Student: The target is UDP-glucose 4-epimerase from Bacillales: MEKLVATEKAIEVIELLKAKHGNLVFEQSSGCCDGTVPICFTKDGHYISSQLVLLGEIADVPYYIDKHQSEYLKHMQVLVDVMEGQGASFSLESAEGYAFLMKSKIMK

The starting design is an 82-residue minibinder: SRLEELAERAKDSREAKRMLSKVSRLLAESEKYKPLYIELQRRYMELRRRGKSDKEILREIMRIIIEKADEEFIREVERALQ

Here is the predicted structure of the unmutated complex.
């Protein structure tokens, strides 16, 4: 079972964003109250904090999470999906009318 | 400023998120303000990491836009938020 996977639609949106913006990076949001979502940045100019851990890649785009989130998700598979609609503020897919989603489930 | 007044009108998290979404869309579509959009993405993530509310985040984002964007863009944001 792969640690990090993405739906076909999520990959399609990622490819659209790569075509428009160049190299990308994901950073999973942190915080207590609003749920956890992937935030998509252009890789150029984006600083990767020492508190972040590489979880894996989707469509050749690296996906980082906070080291405490990494411990919490230690035994979980992470699935990146996408829906049409209002996405996270300041995430690249939002301007295209999409919202990336993160789902997790226990790995066997 | 008028932009700061509009930001203060957000009554709850849902309204603040709506305003943040409109502002981020305008910035993401601007070739002139790509560097500012990237800066604001970082600031947004930092404030979320610190546990700031959506209204607190909106307030800070607007302050940065007022500081760094030209008057024409600021008026465009104001129109979008009305």
């Amino acid at each position: 079972m792969e640690k990090l996977v993405a739906t076909e639609k999520a990959i399609e949106v990622i490819e659209l964003l790569k075509a428009k913006h160049g190299n990308l990076v994901f950073e999973q949001s942190s915080g207590c109250c609003d749920g956890t979502v992937p935030i998509c940045f252009t890789k150029d100019g984006h600083y990767i904090s020492s508190q972040l851990v590489l979880l894996g890649e989707i469509a050749d785009v690296p996906y980082y999470i906070d080291k405490h989130q990494s411990e919490y998700l230690k035994h979980m598979q992470v699935l990146v999906d996408v829906m049409e609609g209002q996405g996270a503020s300041f995430s690249l897919e939002s301007a295209e009318g999409y919202a990336f989603l993160m789902k997790s489930k226990i790995m066997k | 400023s008028r932009l700061e007044e509009l930001a203060e009108r957000a009554k709850d998290s849902r309204e603040a998120k709506r305003m943040l979404s409109k502002v981020s869309r305008l910035l993401a579509e601007s070739e002139k303000y790509k560097p500012l959009y990237i800066e604001l993405q970082r600031r947004y993530m930092e404030l979320r990491r610190r546990g700031k509310s959506d209204k607190e985040i909106l307030r800070e984002i607007m302050r940065i836009i007022i500081e760094k964007a030209d008057e024409e863009f600021i008026r465009e944001v104001e129109r979008a938020l009305q």

Where do they meet?

Tutor: Mostly around a target loop carrying F90, whose ring lies against binder S24 in helix 2, Y37, L40, Q41 and Y44 in helix 3, and I61 in helix 4. Binder M45 covers target I39 and F41, while binder K17 and R49 form salt bridges with target D34 and E27, respectively. All structures and binding effects here come from computation, not experiment.

Student: What does the binder mutation S24D do?

Tutor: It is predicted to strengthen binding. Serine simply rests against target F90. Aspartate keeps that contact, touches target S89, and hydrogen-bonds to target S94 and the F90 backbone. Its carboxylate, a good hydrogen-bond acceptor, probably anchors the loop. This mutant becomes the running best.

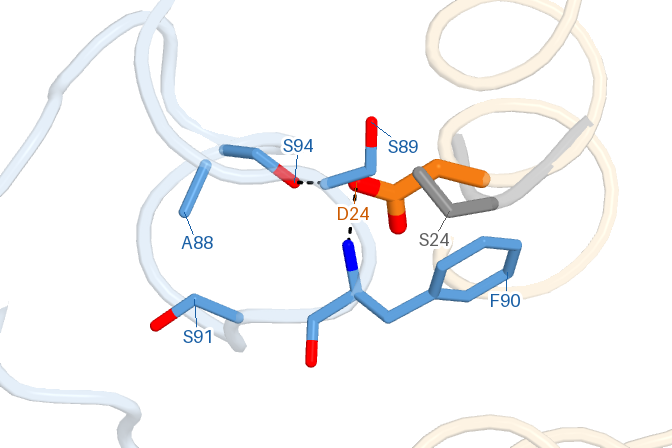
S24D beside target S89, F90 and S94, with the old side chain gray, the new one orange and target residues blue. Here and below, any dashes link polar atoms that lie close in one sampled model; the description keeps to bonds found in a majority of the models.

Student: And D24I with R49N, on that background?

Tutor: The predicted effect is strongly negative. Isoleucine touches target F90 and S91 but cannot make aspartate's hydrogen bonds. In helix 3, asparagine trades the salt bridge with target E27 for hydrogen bonds to target S30. Either loss could be responsible.

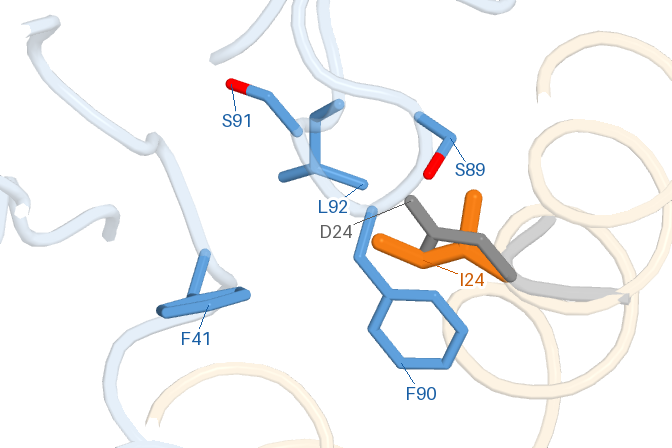
D24I near target S89, F90 and S91, with the old binder laid onto the new pose.

Student: What about K17A in helix 2?

Tutor: It is predicted to be neutral. In the running best, the lysine only grazes target S89, and alanine similarly grazes target A88, so there seems to be little to lose. The mutation is not kept.

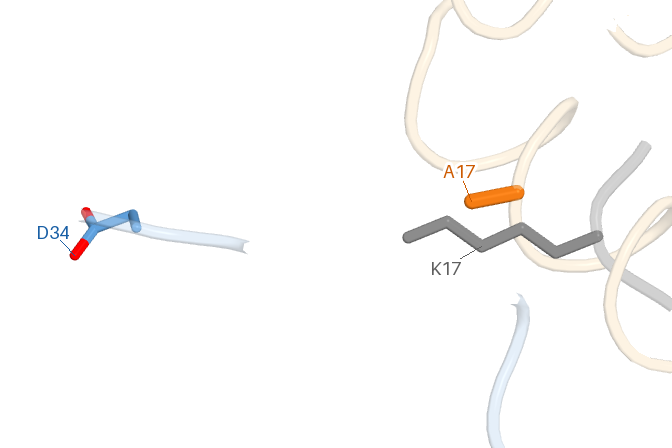
K17A with target D34.

Student: How do E15A and Y37F fare together?

Tutor: This mutant is more likely to bind, by the model. Position 15 in helix 2 has no lasting target contact either way. Phenylalanine at 37 lacks the hydroxyl that bonds to the backbone of target S91, but lies against target F90 and S91. Binder A28 also meets target A95. A plain ring may fit better, though neither mutation can be credited alone. Both join the running best.

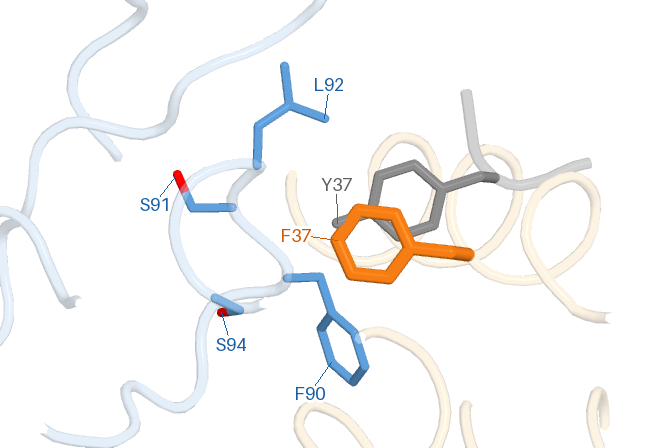
Y37F beside target F90, S91 and L92.

Student: What happens with R25L and Q41I?

Tutor: They are predicted to be highly deleterious. In the running best, binder R25 in helix 2 leans on target Q86, and binder Q41 hydrogen-bonds to the backbones of target C40 and F90. Isoleucine cannot supply those bonds, which may matter, but the model finds no reliable placement for this mutant, so its contacts are unknown.

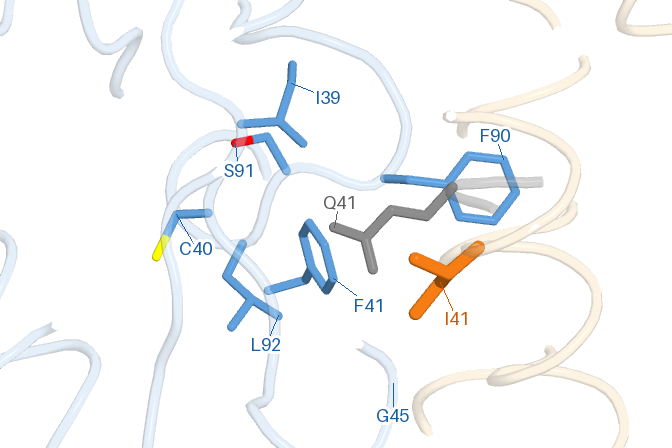
Q41I among target C40, F41 and F90.

Student: And R25H with R48G?

Tutor: That pair is predicted to weaken binding greatly. Histidine gains hydrogen bonds to target Q86 and S94. Glycine in helix 3, however, loses arginine's bonds to the backbones of target S30 and G35, and the binder shifts. The missing anchor and glycine's flexibility are plausible causes, though histidine may contribute.

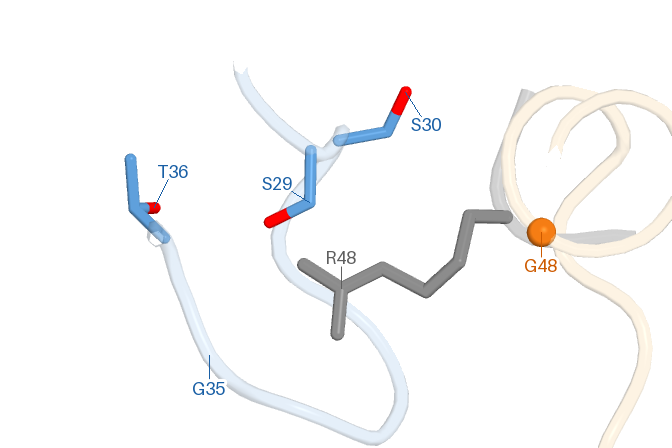
R48G near target S29, S30, G35 and T36.

Student: What do F37T and Y44Q do?

Tutor: By the model, they make the design far less likely to bind. Both original rings flank target F90, and binder Y44 also covers target I39 and S89. No dependable complex emerges with the smaller, polar replacements, perhaps because the pocket for target F90 loses much of its lining.

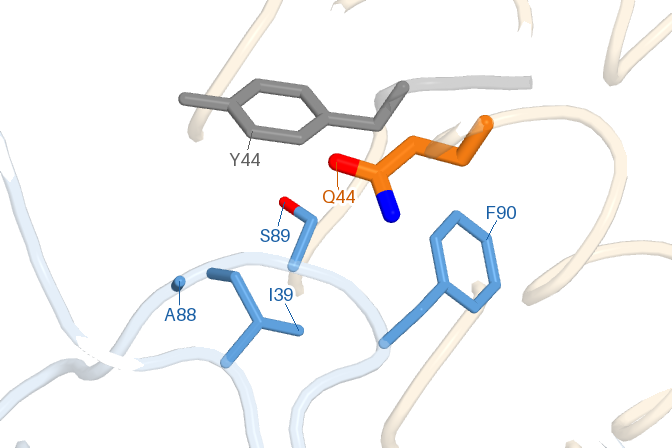
Y44Q beside target I39, S89 and F90.

Student: How about R25Q and R49Y?

Tutor: They are predicted to be very harmful. Glutamine loses the contact with target Q86, and tyrosine rests on target Q51 instead of pairing with target E27. Binder D24 also loses its bond to target S94. Either arginine could matter, since they change together.

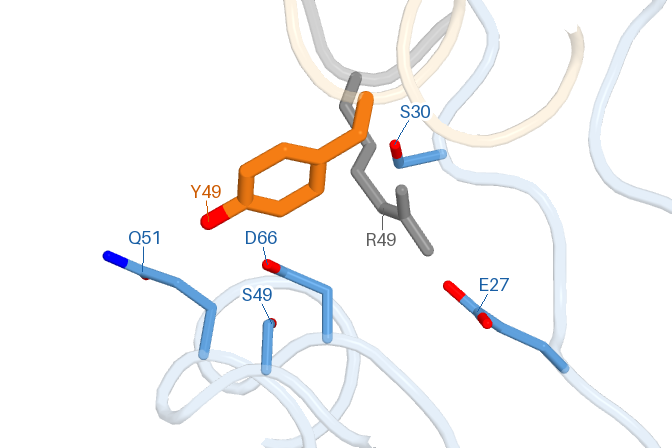
R49Y with target E27, S30 and Q51.

Student: And D24K with Q41V?

Tutor: The predicted effect is large and negative. Lysine still hydrogen-bonds to the loop, through target S89 and S94, and valine still touches target F41 and F90. But the bonds to the backbones of target C40 and F90 disappear, and the binder moves. Those particular bonds may hold it in register.

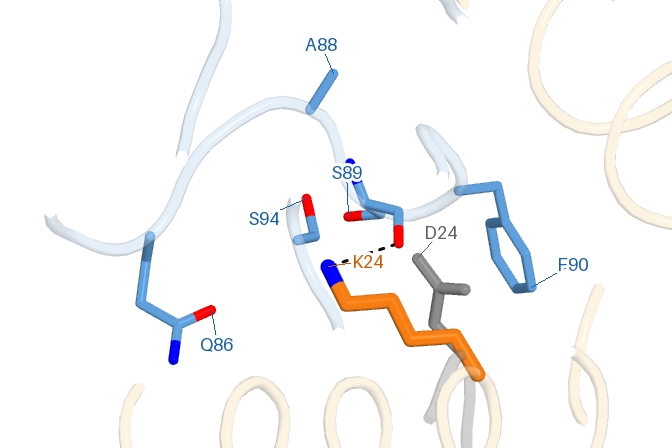
D24K near target S89, F90 and S94, with the old binder laid onto the new pose.

Student: What comes of M45I and V77I?

Tutor: They are predicted to be beneficial, and both enter the running best. Isoleucine at 45 touches target E27, S29, I39 and F41, just as methionine does, while position 77 in helix 5 has no persistent target contact before or after. The contacts don't explain the gain. A stiffer side chain at 45 or better internal packing at 77 might.

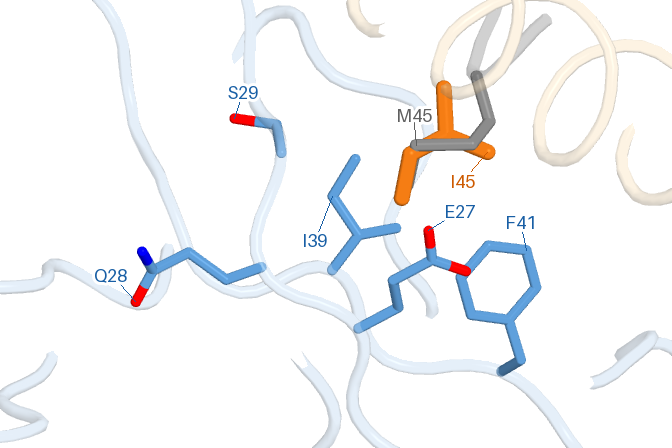
M45I against target E27, S29, I39 and F41.

Student: What does I57K do in helix 4?

Tutor: It is predicted to weaken binding sharply. Isoleucine has no regular target contact, whereas lysine gains a salt bridge with target D34, so the contacts don't account for the result. Perhaps isoleucine supports the binder's own core, where a charge would be costly.

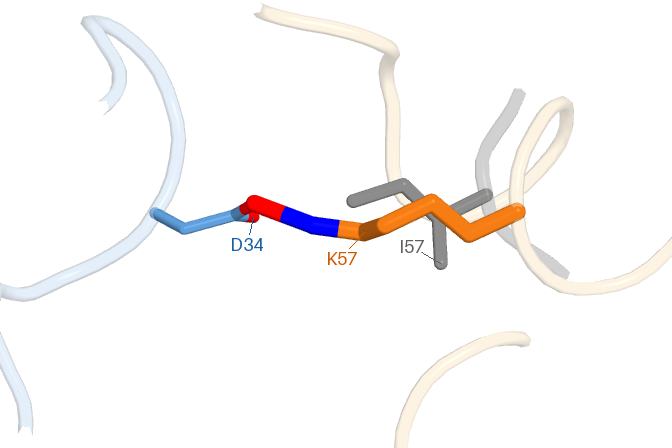
I57K with target D34.

Student: And S21D in helix 2?

Tutor: It is predicted to be harmful. Serine hydrogen-bonds to the backbone of target G87 and touches target A88. Aspartate bonds to target Q86 and S89 instead, while binder L20 and V23 lose contact with target F90. The new polar contacts seem to cost nonpolar packing.

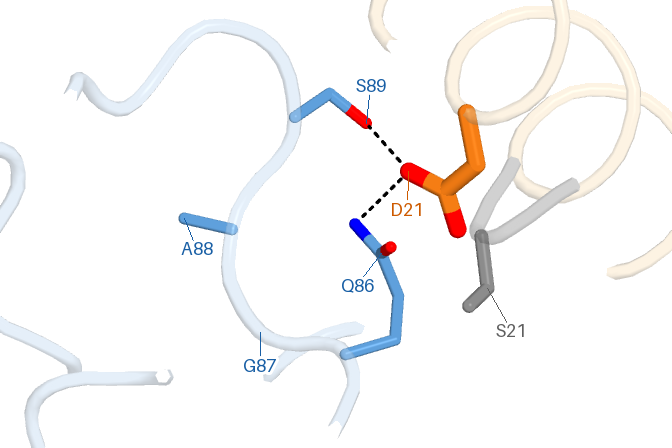
S21D beside target Q86, G87, A88 and S89.

Student: What if S21D comes with F73I?

Tutor: Compared with the running best, the predicted effect is strongly negative. Aspartate switches partners as before, and binder L20, A28 and F37 lose contacts with target F90, A95 and S91, respectively. Position 73 in helix 5 stays off the interface, so any added cost may arise within the binder's fold.

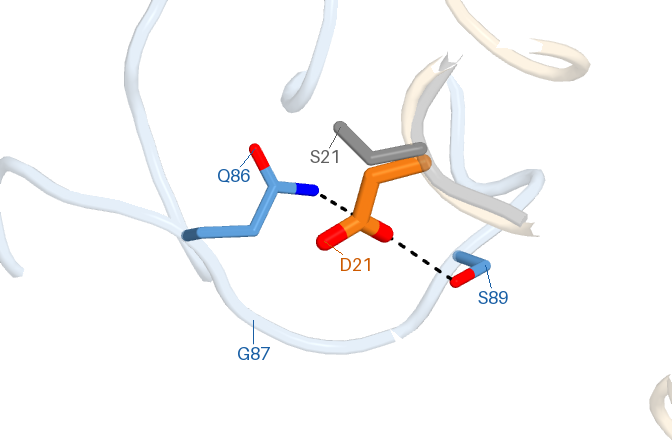
S21D near target Q86, G87 and S89, with the old binder laid onto the new pose.

Student: How do K34E and F37W turn out in helix 3?

Tutor: The mutant is much less likely to bind, by the model. Lysine only brushes target H21, and glutamate makes no lasting contact. Tryptophan keeps target F90 but touches target L92 instead of S91, while binder L20 and V23 lose target F90. The larger ring may crowd the pocket, though the charge reversal could also count.

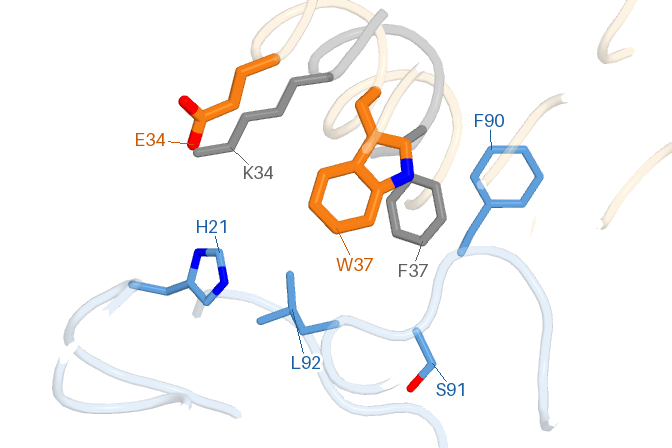
F37W and K34E with target H21, F90, S91 and L92.

Student: What about L40Y?

Tutor: It is predicted to be severely deleterious. Leucine sits directly against target F90, and with tyrosine the binder cannot be placed with confidence. A bulky ring with a polar tip probably takes up space that target F90 needs.

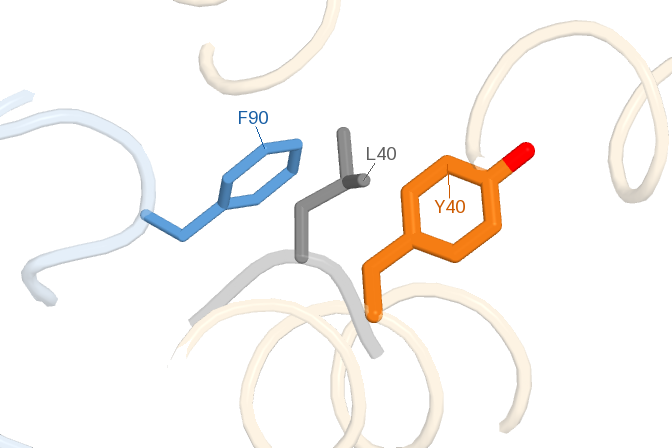
L40Y beside target F90.

Student: And S21D with I38F?

Tutor: Together they are predicted to weaken binding substantially. In helix 3, isoleucine only skims target G45, while phenylalanine lies against target T42. Aspartate again turns to target Q86 and S89, and binder F37, I45 and I61 lose contacts with target S91, S29 and F90, respectively. Since S21D is unfavorable alone, it probably bears part of the cost.

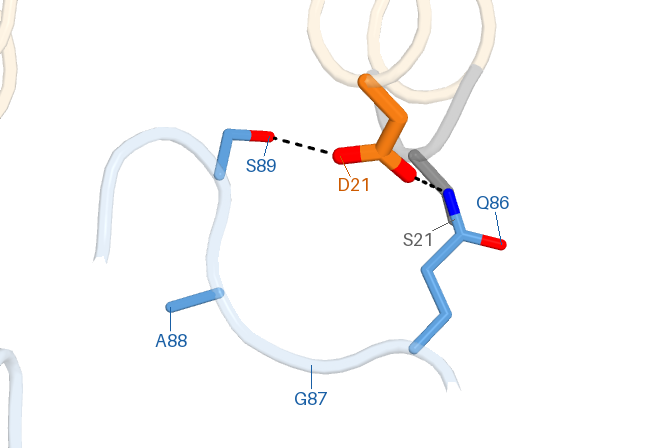
S21D among target Q86, G87, A88 and S89.

Student: Which design is best overall?

Tutor: The one carrying E15A, S24D, Y37F, M45I and V77I, which the model finds far more likely to bind than the start. Its sequence is: SRLEELAERAKDSRAAKRMLSKVDRLLAESEKYKPLFIELQRRYIELRRRGKSDKEILREIMRIIIEKADEEFIREIERALQ

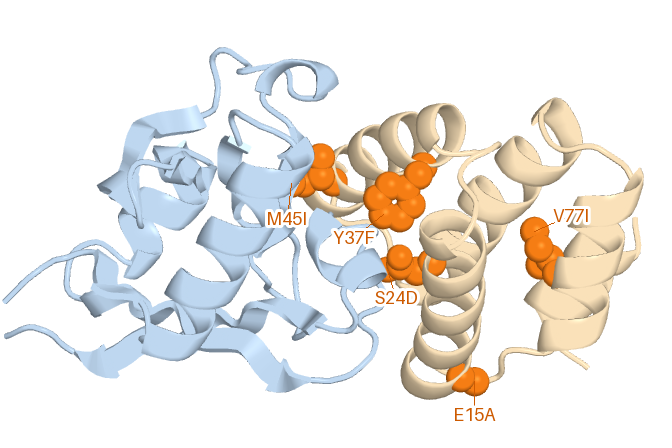
The whole final complex, with the target pale blue, the binder pale orange and side chains that differ from the start as orange spheres.

Student: So what does this target want from a binder?

Tutor: The predictions favor a snug, largely nonpolar pocket for target F90, lined by binder L20, V23, L40 and I61 and the rings of F37 and Y44. They favor hydrogen bonds to the target backbone around it, from a small serine at binder position 21, aspartate at 24 and glutamine at 41. Further along, the preferred design has isoleucine at 45 over target I39 and F41, arginine at 48 reaching target S30 and G35, and arginine at 49 opposite target E27. Arginine at 25 rests on target Q86. The evidence is most direct at 21, 24 and 40, where mutations appear alone.

The predictions argue against aspartate at 21, tyrosine at 40 and lysine at 57. Less directly, they discourage tryptophan at 37, small polar replacements for the pocket's rings, nonpolar residues at 24 or 41, and giving up those arginines. A new hydrogen bond or salt bridge is not expected to help if it disturbs the packing already in place.